Designing a nanobody against a thioredoxin-like fold protein

The target is a thioredoxin-like fold domain-containing protein from an unclassified Chloroflexota bacterium, and the sequence used here may be just one domain of it. The site combines a stretch of strand, whose backbone offers hydrogen bonds, with a neighbouring helix that carries hydrophobic side chains.

Target sequence: MEIKILCYRTPVCYSVWRVVQQAINQLSPQFPDADITINMIKDSTEIAKYTHNLLLPSLVINEKLICSGHIPSNEEVVAWLQVALATSGYQPVAMNG

Starting nanobody (VHH), 118 residues: QVQLVESGGGLVQAGGSLRLSCAASRSISSIIRMGWYRQAPGKQRELVADIKSDGSTNYADSVKGRFTIARDNAKNTAYLQMNSLKPEDTAVYYCNAQLGIDPDFALWGQGTQVTVSS

Numbering runs sequentially along each chain and follows no antibody scheme. All structures and effects on binding come from a prediction model, so they are presumably sensible estimates, but none has been measured.

At the start, the binder's CDR3 loop lies along the target strand from Lys64 to Ser68 and meets the helix at Trp80, Val83 and Ala84. CDR1 reaches target Glu76 and Ala79. Each mutant is made from, and compared with, the current lead, which is initially this starting design.

What does I101P do in CDR3?

Prediction: The mutant comes out far behind, and the model cannot place it reliably. Binder Ile101 rests against target Leu65, Ile66, Cys67 and Ser68, and its backbone hydrogen-bonds to that of Ile66. Proline lacks an amide hydrogen and restricts the backbone, so it probably disrupts this pairing.

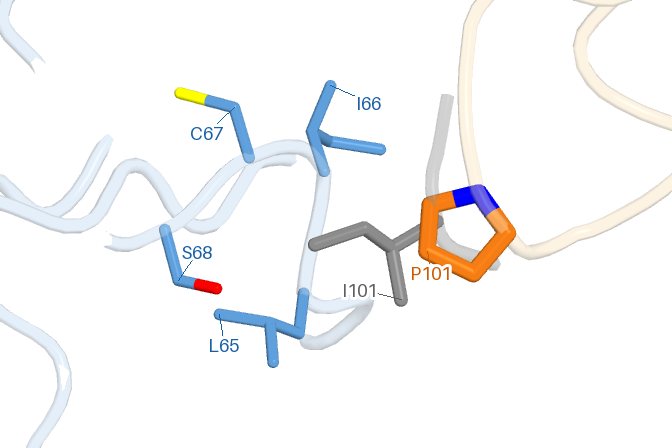
I101P beside target Leu65 to Ser68, with the old side chain gray, the new one orange and target residues blue. Dashes in these pictures mark polar contacts in a single prediction; the discussion ignores those that don't recur across predictions.

How does S29K/G100Y fare?

Prediction: Predicted binding is greatly reduced, with no dependable arrangement of the complex. Binder Ser29 only grazes target Ser73, Glu75 and Glu76, while binder Gly100 brushes Ile66 and Trp80. Tyrosine may be too bulky for the glycine's place, but the effects of the two replacements cannot be separated.

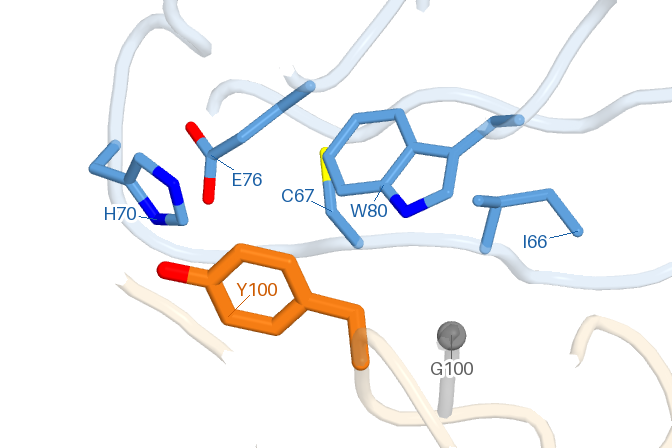
G100Y among target Ile66, Cys67, His70, Glu76 and Trp80.

What happens with I101S?

Prediction: This mutant falls far behind and has no convincing placement. Unlike proline, serine keeps the amide hydrogen for pairing with the target strand. That suggests the backbone is not enough, and that position 101 also needs a substantial nonpolar side chain against the target around Leu65 and Cys67.

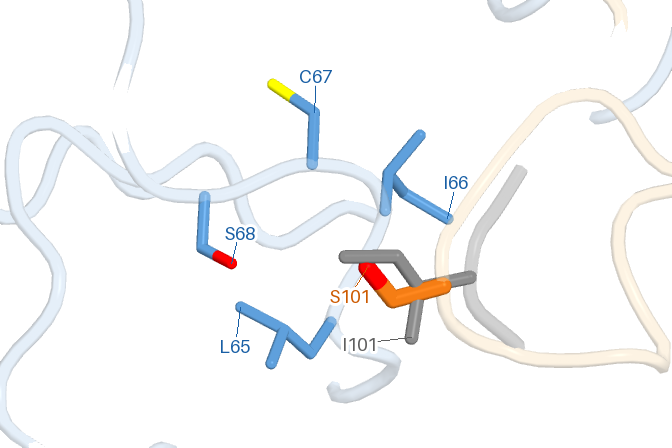
I101S next to target Leu65, Ile66, Cys67 and Ser68.

What is the effect of G100S?

Prediction: Predicted binding is reduced, and the binder's position becomes uncertain. Gly100 makes only light contact with target Ile66 and Trp80, so its value may lie in its small size or in the backbone shapes it allows.

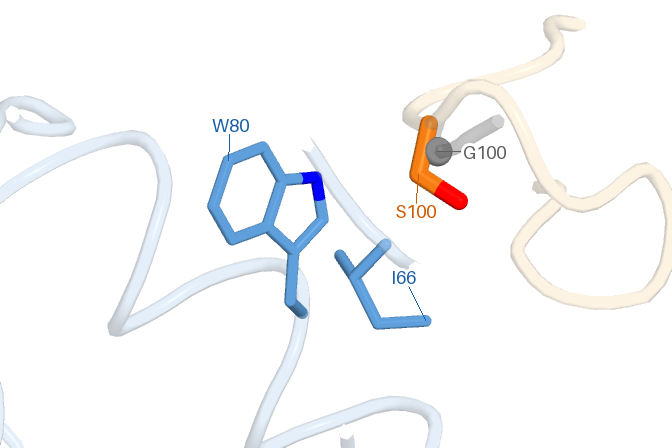
G100S near target Ile66 and Trp80.

How does S29G/L99V compare?

Prediction: Predicted binding is essentially unchanged, and the starting design stays the lead. Binder residue 29 remains at the fringe, near target Glu75 and Glu76. Val99 keeps the backbone hydrogen bond to target Trp80 but leans on that tryptophan, whereas Leu99 leans on Val83. Binder Val2 also gains a backbone hydrogen bond to target Gln82, with no evident net benefit.

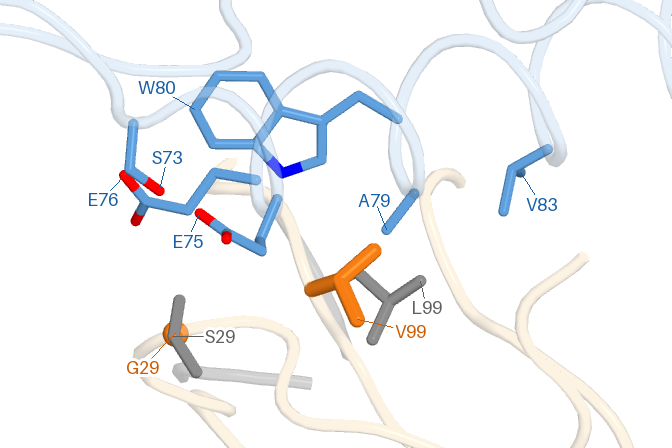
S29G/L99V with target Glu75, Glu76, Trp80 and Val83.

What comes of S30R/D104E?

Prediction: The mutant comes out about level and is not kept. Binder Arg30 replaces serine's hydrogen bond to target Glu76 with a salt bridge and touches His70. Glu104 keeps aspartate's contact with target Lys64 and adds a salt bridge, while binder Val2 takes over from Ile28 against target Ala79. The charge pairs may gain little because water already solvates these groups well.

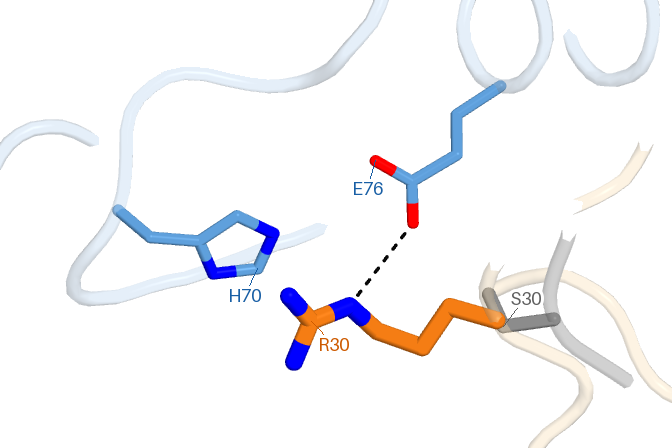
S30R with target His70 and Glu76.

What does L99F do?

Prediction: Predicted binding is greatly improved, and this mutant becomes the current lead. Like leucine, binder Phe99 sits against target Val83 and hydrogen-bonds through its backbone to Trp80. The new contacts appear elsewhere: binder Val2 meets target Gln82, and binder Ile101 adds a backbone hydrogen bond with target Leu65. The larger, stiffer ring may seat CDR3 better along the strand.

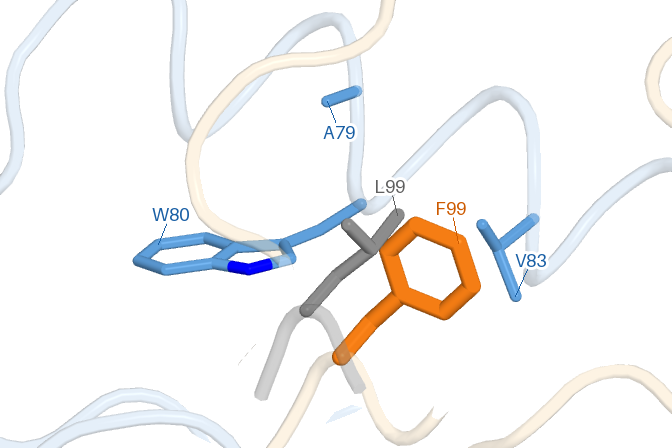
L99F beside target Ala79, Trp80 and Val83.

With Phe99 in place, how does F105L fare?

Prediction: It lands far behind, without a trustworthy model of the complex. In the current lead, binder Phe105 spans target Ile61, Lys64 and Ile66 on the strands and Trp80, Val83 and Ala84 on the helix. Leucine is also hydrophobic, but probably lacks the size and flat face to fill this space.

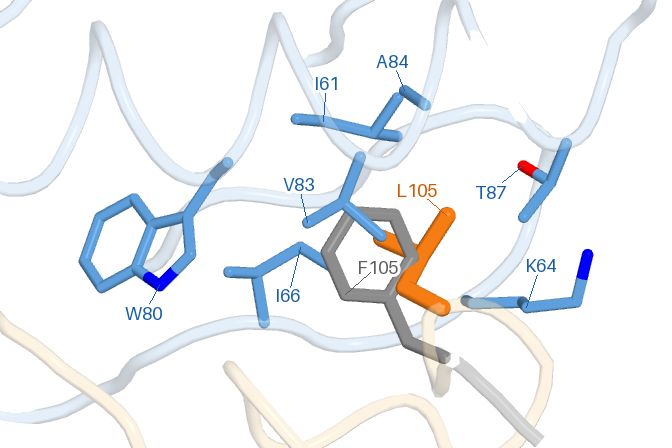
F105L laid onto the earlier design's pose, among target Ile61, Lys64, Ile66, Trp80, Val83 and Ala84.

What does S30R do alone in this lead?

Prediction: Predicted binding is reduced. Binder Ser30 now hardly reaches target Glu76, whereas Arg30 forms a salt bridge with it and a hydrogen bond to His70. The binder shifts, bringing its Val2 onto target Ala79 and its Phe99 onto Ala79 and Trp80. Meanwhile binder Gln1 leaves target Pro92, Val2 leaves Gln82, and Ile101 loses its backbone bond with Leu65. The arginine's contacts seem to come at the expense of the fit elsewhere.

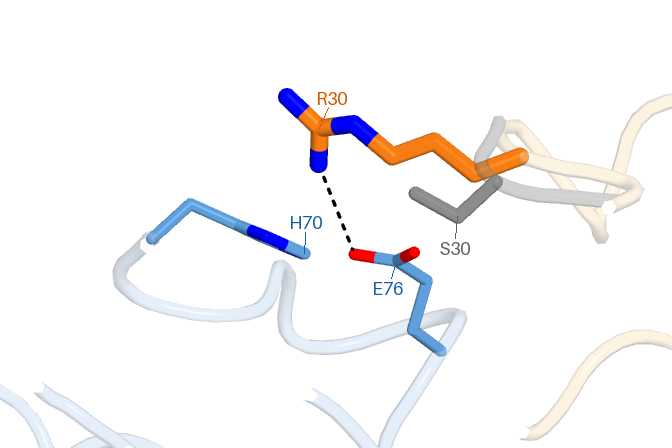
S30R near target His70 and Glu76, with the old binder laid onto the new pose.

What about S29Q?

Prediction: There is no real change in predicted binding, and the lead stands. Binder Ser29 touches target Glu75 in this lead, while Gln29 finds no lasting partner. That contact therefore appears to contribute little.

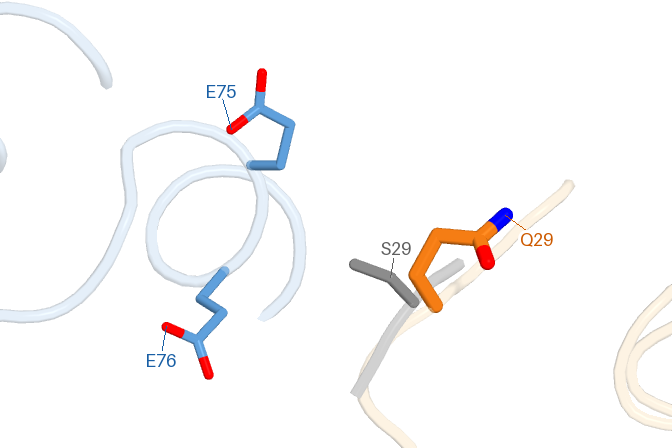
S29Q near target Glu75 and Glu76.

How does R26L/I101L compare?

Prediction: The mutant comes out ahead, and both replacements join Phe99 in the current lead. Binder Arg26 skims target Gln82, and Leu26 lightly touches Ala79 and Val83 as well. Leu101 keeps isoleucine's backbone bonds with target Leu65 and Ile66 and its packing from Leu65 to Cys67. A nonpolar residue may suit the helix better, or leucine may fit the strand better, but neither replacement is tested alone.

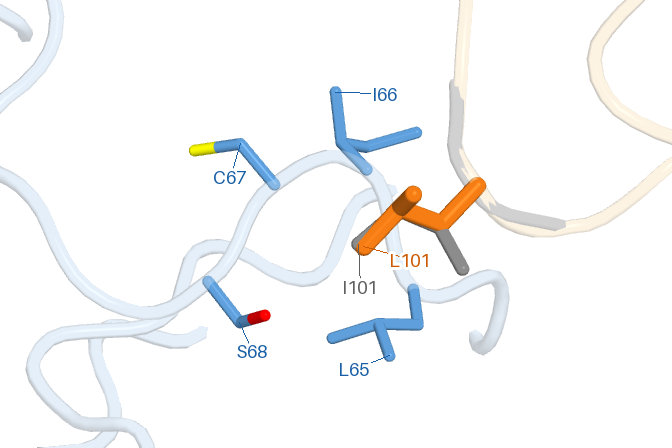
I101L along target Leu65, Ile66, Cys67 and Ser68.

What follows from L26Y?

Prediction: This mutant falls behind the current lead. Binder Tyr26 settles against target Ala79, where leucine has only glancing contact with Ala79, Gln82 and Val83. The contacts do not explain the loss.

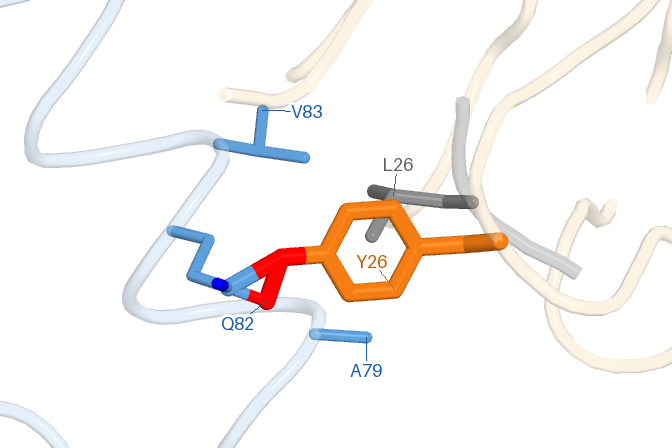
L26Y beside target Ala79, Gln82 and Val83.

What happens with G100Y/D102Y?

Prediction: Predicted binding is sharply reduced, and no reliable complex emerges. Binder Gly100 lies close to target Leu65 and Ile66, while binder Asp102 rests on Lys64 and pairs its backbone with Leu65. Large rings could crowd this segment, although either replacement might be responsible.

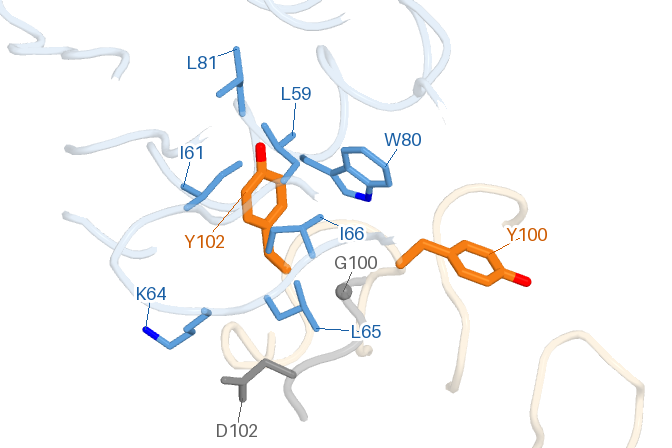
G100Y/D102Y laid onto the earlier design's pose, near target Ile61, Lys64, Leu65, Ile66 and Trp80.

What does the single replacement D102Q do?

Prediction: It puts the mutant far behind, with its placement unresolved. Glutamine removes the negative charge beside target Lys64 and lengthens the side chain. Either change could unsettle the backbone pairing with target Leu65.

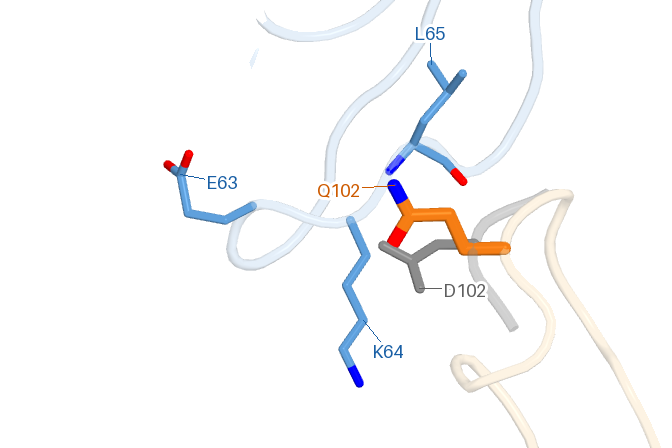
D102Q with target Glu63, Lys64 and Leu65.

How does L107P fare at the end of CDR3?

Prediction: Predicted binding is greatly reduced, and the model finds no clear way to seat the binder. Leu107 normally covers target Val83. Proline may both remove that hydrophobic contact and distort the base of the loop.

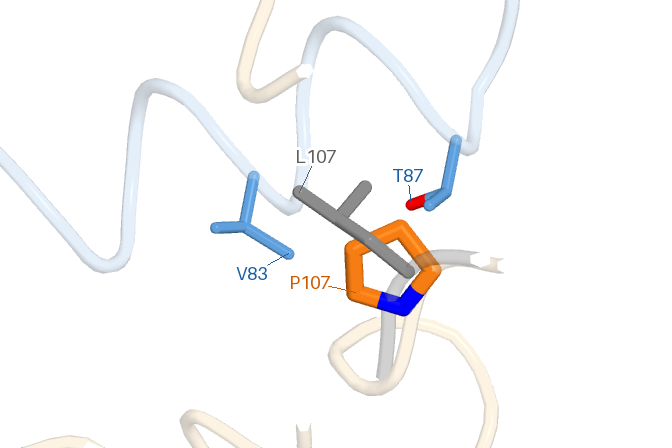
L107P laid onto the earlier design's pose, beside target Val83 and Thr87.

What is the effect of S30M/F105L?

Prediction: The pair comes out far behind and yields no credible complex. Binder Ser30 only grazes target Ala79 in this lead, whereas Phe105 bridges strands and helix. F105L alone causes a similar loss in the previous lead, so it is the likely cause, and the effect of Met30 remains unknown.

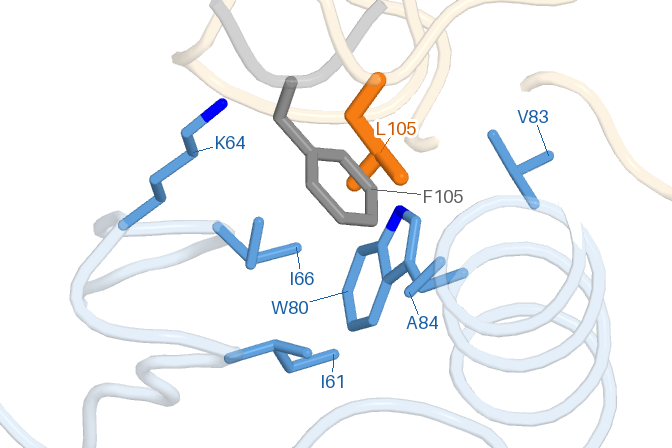
F105L among target Ile61, Lys64, Ile66, Trp80, Val83 and Ala84.

How does L107V compare?

Prediction: Predicted binding is reduced. Binder Val107 still contacts target Val83, and binder Val2 now joins it there, so no lost contact accounts for the result. The shorter, beta-branched side chain may support the loop less well than leucine.

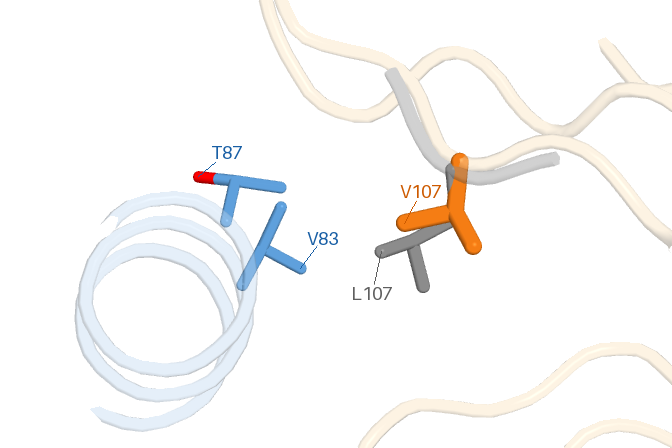
L107V beside target Val83 and Thr87.

What does D102E do?

Prediction: The mutant comes out far behind. Binder Glu102 keeps the charge, the contact with target Lys64 and the backbone bond with Leu65, and now also presses against Leu65. Binder Leu26 gains contact with target Ala79, Ser27 a hydrogen bond to Glu75, and Asp104 a salt bridge with Lys64. However, binder Phe105 loses target Ile61, hinting that the longer side chain disturbs the ring's seating. Together with D102Q, this suggests that aspartate's short length matters and that charge alone is insufficient.

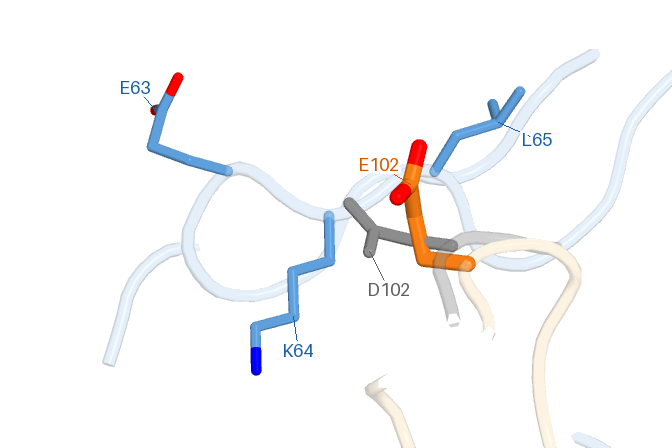
D102E with target Glu63, Lys64 and Leu65.

The best design overall is R26L/L99F/I101L. It comes out far ahead of the starting nanobody in the prediction, with moderate confidence in the modelled interface.

Final sequence: QVQLVESGGGLVQAGGSLRLSCAASLSISSIIRMGWYRQAPGKQRELVADIKSDGSTNYADSVKGRFTIARDNAKNTAYLQMNSLKPEDTAVYYCNAQFGLDPDFALWGQGTQVTVSS

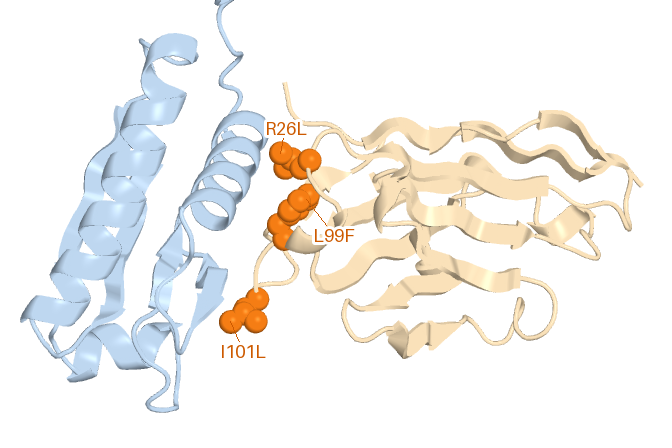
The final complex, with the target pale blue, the binder pale orange and the side chains of R26L/L99F/I101L as orange spheres.

The predictions favor a binder whose CDR3 pairs its backbone with target Leu65 and Ile66 while covering the adjacent helix with hydrophobic side chains. Along the strand, they favor glycine at binder position 100, leucine or isoleucine at 101, and the short, acidic aspartate at 102. An acidic residue at 104 also lies against target Lys64. Toward the helix, they favor phenylalanine at 99 and leucine at 107, both against target Val83, with phenylalanine at 105 spanning strands and helix.

At the rim, binder Gln1 and Val2 meet target Pro92 and Gln82, position 26 does better with leucine than tyrosine, and position 29 tolerates some variety. The changes to avoid, by these predictions, are proline at 101 or 107, serine at 101, added bulk at 100 or 102, and smaller side chains at 105 or 107. Extra salt bridges bring no predicted gain in these mutants and are not worth disturbing the fit of CDR3.